Replacements in an antibody Fv designed against RepC

The target is the replication initiation protein RepC from Acetobacteraceae, possibly a single domain of it: MTLTSPLRGFKAGPNFLLQLVPDLRDLCASSRPHEAELIEAVEMLTGSLGISSHAWRQACNVMGRYEAAVAVCVISAKSRKGKVRSAGGLLRAMIERHLDGTLALDRTLYGLASDLSTDRTYH

The starting Fv, numbered sequentially along each chain, is: VH: QVQLVESGGVVVQPGGSLRLSCAASGFTFSDKYMHWVRQAPGKGLEWVSLIWPNGSGTHYSDSVKGRFTISRDNSKNSLYLQMNSLRTEDTALYYCAKESRSDFVPGPLDAWGQGTLVTVSS VL: QSVLTQPPSASGTPGQRVTISCSGSSANIGSRAVNWYQHLPGTAPKLLIYSNNKRPSGVPDRFSGSKSGTSASLAISGLQSEDEADYYCAAYDNNYRVVFGGGTKLTVL

Backbone model:
């Protein structure tokens, strides 16, 4: 059985992720990276967030690679706002919620997108 | 201890306006999604509206969209509902409700006030 | 706008097990978590079950929840007289709105 995508149809494209997590630009060789390059950049970002390689690979395996990258970007954005106690713990909680069918990031992503439109000083 | 205290419910005529308030305490108000839920006499719970923690986003039920405006003042730990163009079917007990802390999913309403009664009658 | 479908009433005797059904669609229960609320008239509603089957602190383990497809169920075992209340299921929809069930009045005989 296929679990429902945690994005629930929210369109989290590369430009959105770069606005959400500006640090990704320094981890990408291209000025307009495609999804595969962003996934690799997010994998590098997991180290600075304290997310283990095991948790990252598990997220990729159960959610999909791009969906896992978006989940880590959500964690990164919330961490910058001081709202995350443990990034690794939060990713493991997201994995468990995905496995039980309850992970839905779409409202959180919509809220983060709205914050970017209101707060232009973070570019 | 979490507390939510609604106020402002009165009798108003159809077509009138009314503003409800909800005073919050016992939690970090600015971190929480807040909701209004109502219950008409003899009926079940009906969700009315929600607002993002920073006030930047709102959602409304179809029955109130365009007539009601949810807002918040995080410096006063207060939630508001401005109700315009009131109809008799808006008669209800209006609850203020707090969404649980959730970093990545919409959460349940884990604390509720006792409600404030709005009666729309000629 | 949408309403989840619950039976309007249910009943049981003390010590028995009662279940309350909740039916929705792929746009709510089928894709989102189900929560349950207990409402004693004259008091504030109380969260009873969240995330389909999880209990908040202070809710006895004789209350349990489950979800299958577009339907959910609340079960109350070891029924007690104080369980006499209205029970509501709820879920978010795909437009980030909350949809409540019509409510079930539970009578303890």
């Amino acid at each position: 059985m296929t679990l429902t995508s945690p994005l629930r149809g929210f369109k989290a494209g590369p430009n959105f992720l770069l606005q959400l997590v500006p640090d990704l630009r320094d981890l990408c060789a291209s000025s307009r990276p495609h999804e595969a390059e962003l996934i690799e950049a997010v994998e590098m970002l997991t180290g600075s967030l304290g997310i283990s390689s095991h948790a990252w690979r598990q997220a990729c395996n159960v959610m999909g690679r791009y969906e896992a990258a978006v989940a880590v970007c959500v964690i990164s954005a919330k961490s910058r706002k001081g709202k995350v106690r443990s990034a690794g713990g939060l990713l493991r909680a997201m994995i468990e919620r995905h496995l039980d069918g309850t992970l839905a990031l779409d409202r959180t992503l919509y809220g983060l997108a709205s914050d970017l439109s209101t707060d232009r000083t973070y570019h | 201890q979490v507390q939510l205290v609604e106020s402002g419910g009165v009798v108003v005529q159809p077509g009138g306006s009314l503003r409800l308030s909800c005073a919050a305490s016992g939690f970090t108000f600015s971190d929480k999604y807040m909701h209004w839920v109502r219950q008409a006499p003899g009926k079940g719970l009906e969700w009315v509206s929600l607002i993002w923690p920073n006030g930047s986003g709102t959602h409304y039920s179809d029955s109130v969209k365009g007539r009601f405006t949810i807002s918040r003042d995080n410096s006063k730990n207060s939630l508001y509902l401005q109700m315009n163009s009131l109809r008799t079917e808006d008669t209800a007990l209006y609850y203020c409700a707090k969404e649980s802390r959730s970093d990545f999913v919409p959460g349940p309403l884990d604390a509720w006030g006792q409600g404030t009664l709005v009666t729309v009658s000629s | 706008q949408s309403v989840l479908t619950q039976p309007p009433s249910a009943s049981g005797t003390p010590g028995q097990r009662v279940t309350i059904s909740c039916s929705g669609s792929s746009a709510n229960i089928g894709s989102r978590a189900v929560n349950w609320y207990q409402h004693l008239p004259g008091t504030a509603p109380k969260l009873l079950i969240y995330s389909n089957n999880k209990r908040p602190s202070g809710v006895p383990d004789r209350f349990s929840g489950s979800k299958s497809g577009t339907s959910a169920s609340l079960a109350i075992s070891g029924l007690q007289s104080e369980d006499e209340a209205d029970y509501y299921c709820a879920a978010y929809d795909n437009n980030y709105r909350v949809v409540f069930g019509g409510g079930t009045k539970l009578t303890v005989l």

All structures and outcomes here are computational, coming from prediction rather than from an assay.

The first mutant is light Y96K, in CDR-L3, where the tyrosine rests against target D106, R107 and Y110. The predicted effect on binding is strongly unfavorable. The mutant cannot be placed reliably on the target, so the cause is uncertain, although this sequence may tolerate neither the lost ring nor the added charge. The starting design remains the parent sequence.

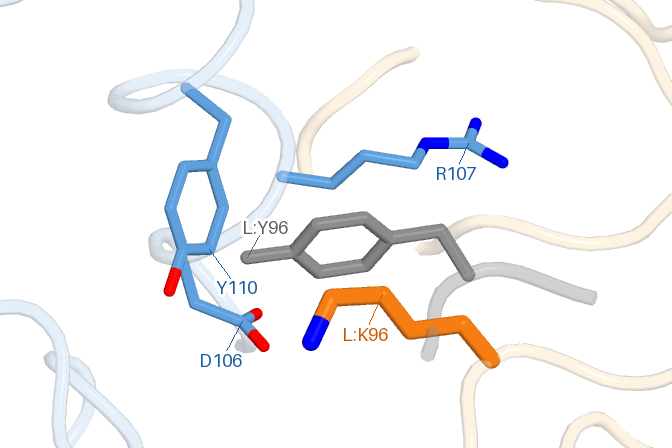
Light Y96K near target D106, R107 and Y110, with the old side chain gray, the new one orange and target residues blue. Throughout, dashed lines are the polar contacts of just the one model drawn; only those that persist from model to model count as bonds in the text.

Heavy P106L replaces a CDR-H3 proline that lies against target R107. Predicted binding goes up, and the mutant becomes the parent sequence. The leucine contacts target T102, A104 and R107 and forms a main-chain hydrogen bond with T102. Proline lacks an amide hydrogen, so the gain may reflect both a freer backbone and a longer nonpolar side chain. The Fv also shifts, gaining a salt bridge from heavy D103 to target K78 and losing, among other contacts, the hydrogen bond from heavy N54 to target D115.

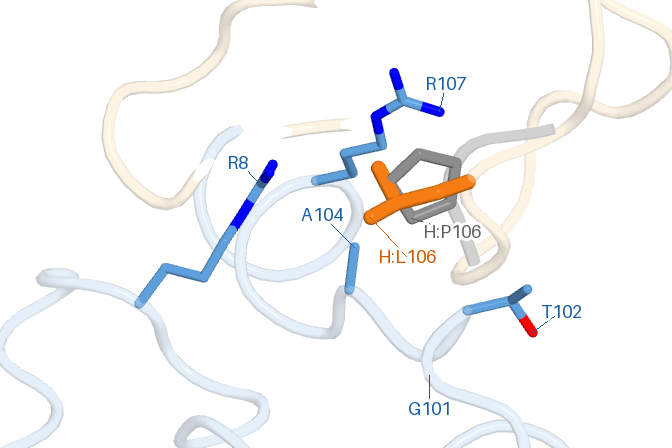
Heavy P106L near target T102, A104 and R107, with the old binder laid onto the new pose.

Heavy E99G/F104L alters two CDR-H3 residues. The glutamate forms a salt bridge with target R107, while the phenylalanine lies on target L90, M94, R97 and L103. This mutant should bind far less tightly than the parent sequence, and it is dropped. No dependable complex emerges. Losing the charge pair or the ring could be responsible, and this mutant cannot separate the two.

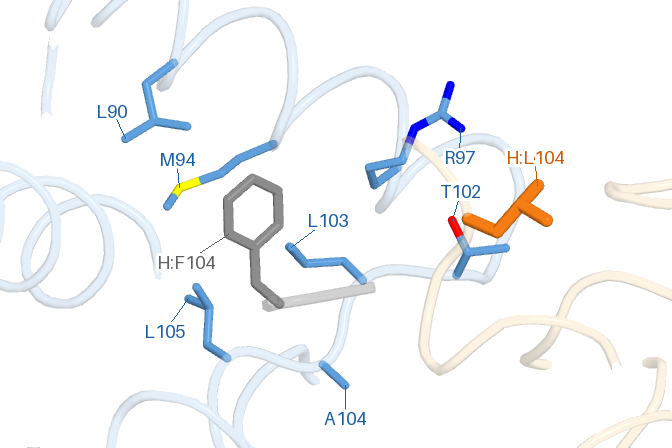
Heavy F104L near target L90, M94, R97 and L103, with the mutant laid onto the earlier design's pose.

Light K54D reverses the charge of a CDR-L2 lysine that pairs with target D100 but also sits near target R97. With this replacement, the Fv is predicted to bind with about the same strength, so the lysine stays. The aspartate makes no persistent contact with the target. The lost attraction and the relieved repulsion may roughly cancel.

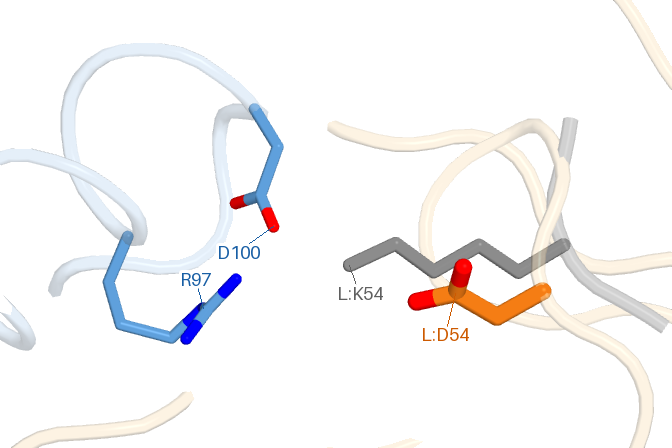
Light K54D near target R97 and D100.

Light S31H enlarges a CDR-L1 serine that touches target T4. The Fv is expected to grip the target about as tightly as before, and the parent sequence is unchanged. The histidine also touches T4, while heavy F104 loses contact with target R97. The larger side chain apparently fits beside this target loop without adding anything useful.

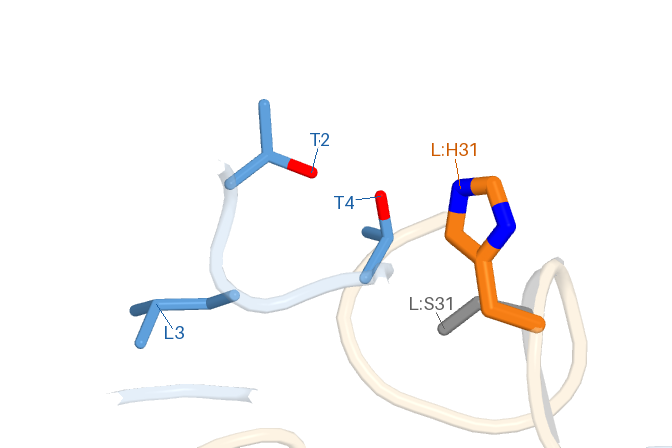
Light S31H near target T2, L3 and T4.

Heavy V105K replaces a CDR-H3 valine that lies against target R97 and hydrogen bonds to target R107 through its backbone. Computed affinity is much lower, and the valine is retained. The lysine keeps the backbone bond but contacts target T102 instead of R97. Its neighbors are disturbed as well: heavy L106 leaves T102, and heavy F104 trades target R97 and L103 for V74, K78 and T108. A long, positive side chain probably suits this arginine-flanked site poorly.

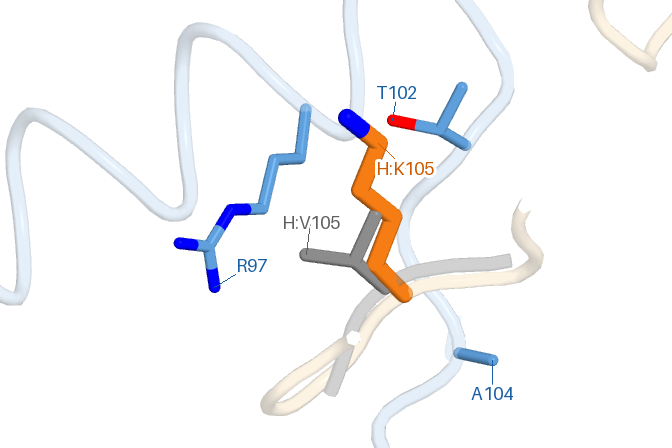
Heavy V105K near target R97, T102 and A104.

The next mutant is heavy F104Y/light R32Y. The phenylalanine covers target L90, M94, R97 and L103, and the CDR-L1 arginine hydrogen bonds to the backbone of target L103 while pressing against the like-charged target R8. The predicted effect is favorable, and both replacements enter the parent sequence. Heavy Y104 keeps L90, M94 and L103, leaves R97 and adds a bond from its backbone to target T108. Light Y32 rests on R8 without repelling it, although heavy R101 now lies near target R97. Charge relief at R8 is a plausible explanation, but neither replacement is tested alone.

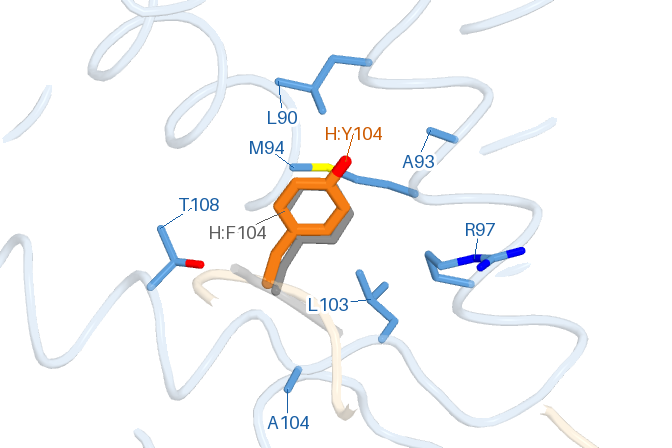
Heavy F104Y near target L90, M94, L103 and T108.

Light S26K changes a CDR-L1 serine that has no lasting contact with the target. Predicted binding is flat, and the replacement is not kept. The lysine only grazes target T2, so the position seems too peripheral to matter.

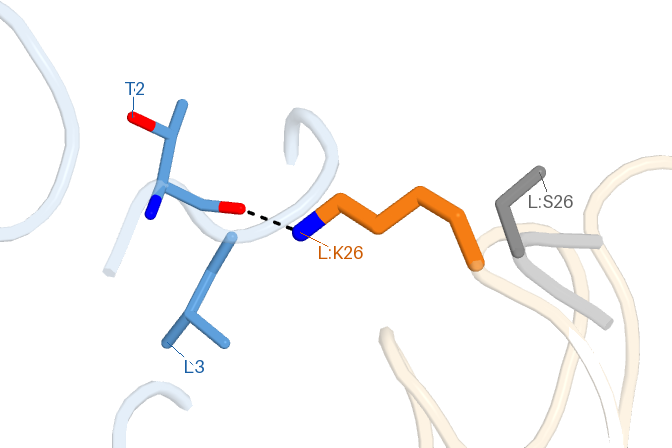
Light S26K near target T2 and L3.

Light Y96F removes the hydroxyl from a tyrosine that now lies against target R8 and Y110. The mutant should bind about as well as the parent sequence, which stays as it is. The phenylalanine keeps R8 and loses Y110, suggesting that neither the hydroxyl nor that contact contributes much.

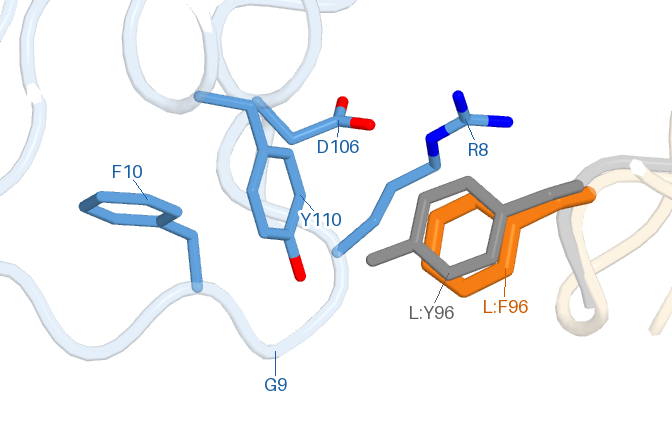
Light Y96F near target R8, D106 and Y110.

Light Y96K is now made in the current parent sequence, replacing the same tyrosine against target R8 and Y110. Bearing the lysine, the Fv is predicted to bind more strongly, and the replacement is carried forward. Light K96 forms a salt bridge with target D106, lies along R8 and hydrogen bonds to its backbone. Light Y92 gains a hydrogen bond to target R107 and heavy L106 reaches R8, while light Y32 and D93 loosen their hold on R8. The contrast with the first mutant points to context. The Fv has since shifted and lost light R32, which originally paired with D106, and either change may have made room for a new positive charge.

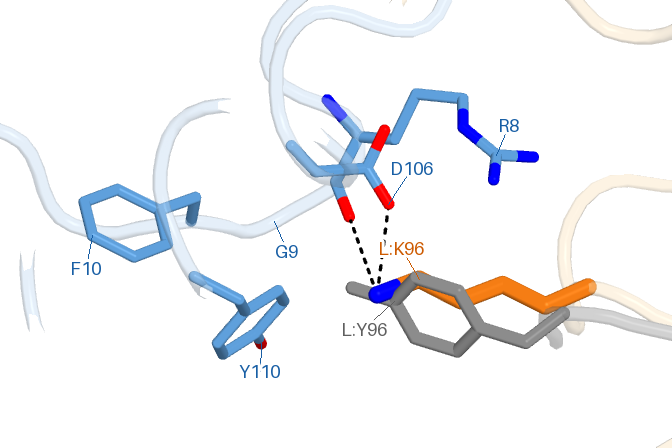
Light Y96K near target R8, D106 and Y110.

Heavy L106P restores proline where the leucine contacts target R8, T102, A104 and R107 and pairs with the T102 backbone. The modelled grip is far looser, so the leucine stays. The proline touches only A104 and R107, the main-chain bond is gone, and hydrogen bonding from heavy D103 and Y104 to target T108 is rearranged or lost. This agrees with the earlier gain from leucine and supports a role for both its backbone and its side chain.

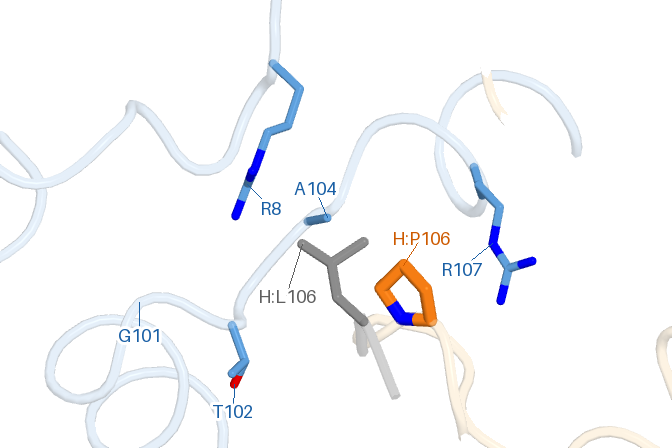
Heavy L106P near target R8, T102, A104 and R107.

Heavy E99Q neutralizes the glutamate paired with target R107 while roughly preserving its shape. Computed affinity is much lower, and the mutant is discarded. No reliable binding arrangement is found. The charge itself therefore appears important, and its loss could be enough to explain the result for heavy E99G/F104L.

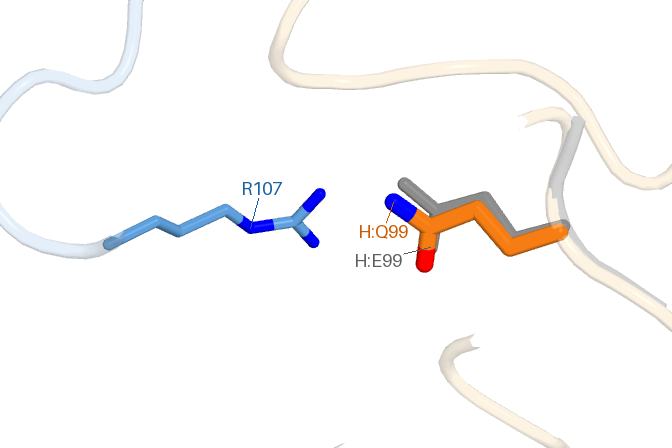
Heavy E99Q near target R107, with the mutant laid onto the earlier design's pose.

Light Y32F replaces a tyrosine that by now only brushes target T4, R8 and G101. No effect on binding is predicted, and the tyrosine remains. The phenylalanine settles against R8, so the hydroxyl seems dispensable.

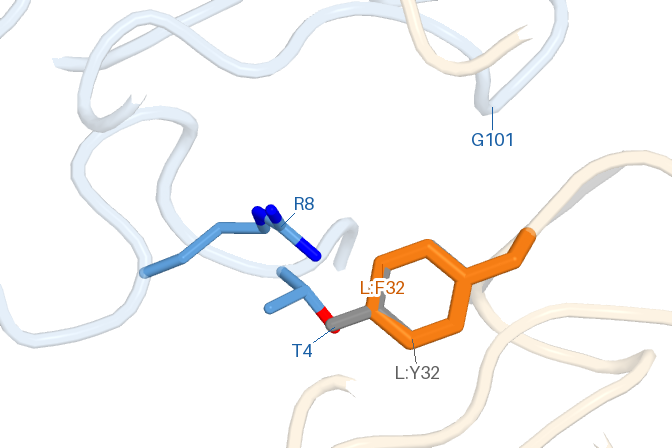
Light Y32F near target T4, R8 and G101.

Heavy S102Q/Y104F changes a CDR-H3 serine in slight contact with target R107, together with the tyrosine on target L90, M94 and L103. Predicted binding holds level, and neither replacement is kept. The glutamine hydrogen bonds to target R97, and the phenylalanine adds R97 to its contacts while keeping the backbone bonds to target A104 and T108. Unless the two effects offset each other, the hydroxyl matters little, which hints that light R32Y supplied the earlier joint gain.

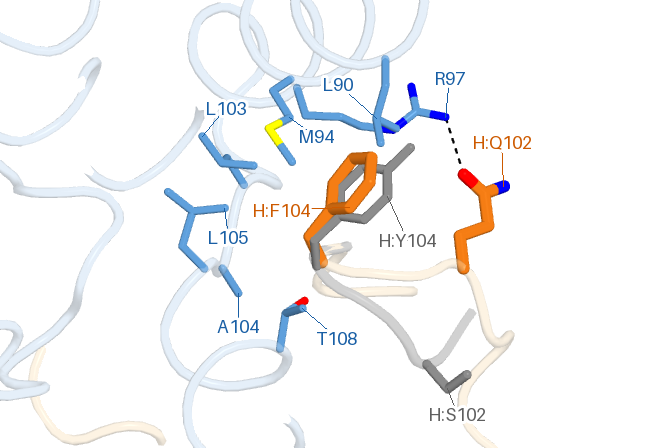
Heavy S102Q/Y104F near target L90, M94, R97 and L103.

Light S31G removes a side chain that now hydrogen bonds to target T4. The mutant should bind as well as the parent sequence, and the serine is retained. The glycine merely skims target T4 and G101. As with histidine, the side chain here seems to make little difference.

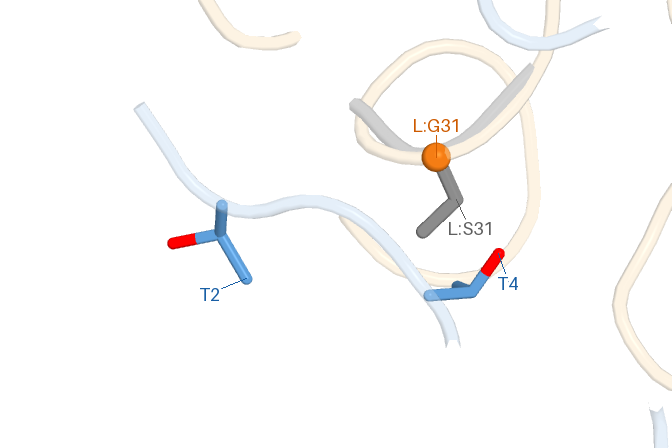
Light S31G near target T2 and T4.

Heavy Y104W enlarges the ring lying on target L90, M94 and L103. Predicted binding strength is essentially unchanged, so the tyrosine stays. The tryptophan keeps these contacts and both backbone bonds and extends to target A93 and R97. The patch evidently accepts different aromatic rings without rewarding extra size.

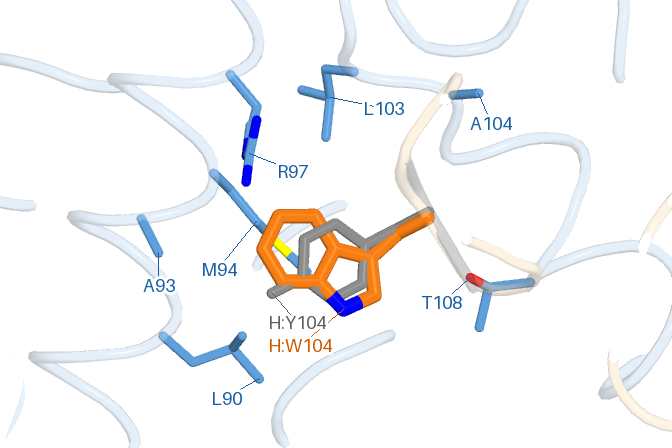
Heavy Y104W near target L90, A93, M94, R97 and L103.

The best design carries heavy F104Y/P106L and light R32Y/Y96K, and its predicted binding is far better than that of the start: VH: QVQLVESGGVVVQPGGSLRLSCAASGFTFSDKYMHWVRQAPGKGLEWVSLIWPNGSGTHYSDSVKGRFTISRDNSKNSLYLQMNSLRTEDTALYYCAKESRSDYVLGPLDAWGQGTLVTVSS VL: QSVLTQPPSASGTPGQRVTISCSGSSANIGSYAVNWYQHLPGTAPKLLIYSNNKRPSGVPDRFSGSKSGTSASLAISGLQSEDEADYYCAAYDNNKRVVFGGGTKLTVL

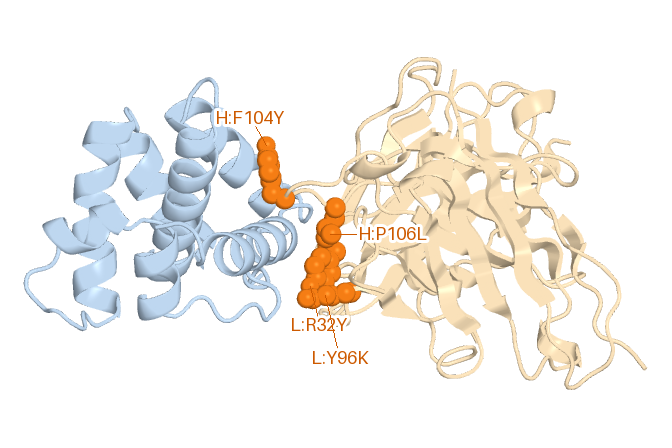
The final complex, with the target pale blue, the binder pale orange and the side chains that differ from the start as orange spheres.

The predictions favor a binder that holds this target mainly through CDR-H3. They call for an acidic residue at heavy 99 facing target R107, and an aromatic ring at heavy 104 over target L90, M94 and L103, where phenylalanine, tyrosine and tryptophan all appear acceptable. They favor a compact nonpolar residue such as valine at heavy 105, and a leucine at heavy 106 whose backbone can pair with target T102. In the light chain they favor lysine at 96 facing target D106, though this is seen only once the other three replacements are present, including an uncharged ring at light 32 near target R8. Light 26, 31 and 54 are indifferent to the replacements tried. The changes to avoid are neutralizing heavy E99, placing lysine at heavy 105 and placing proline at heavy 106.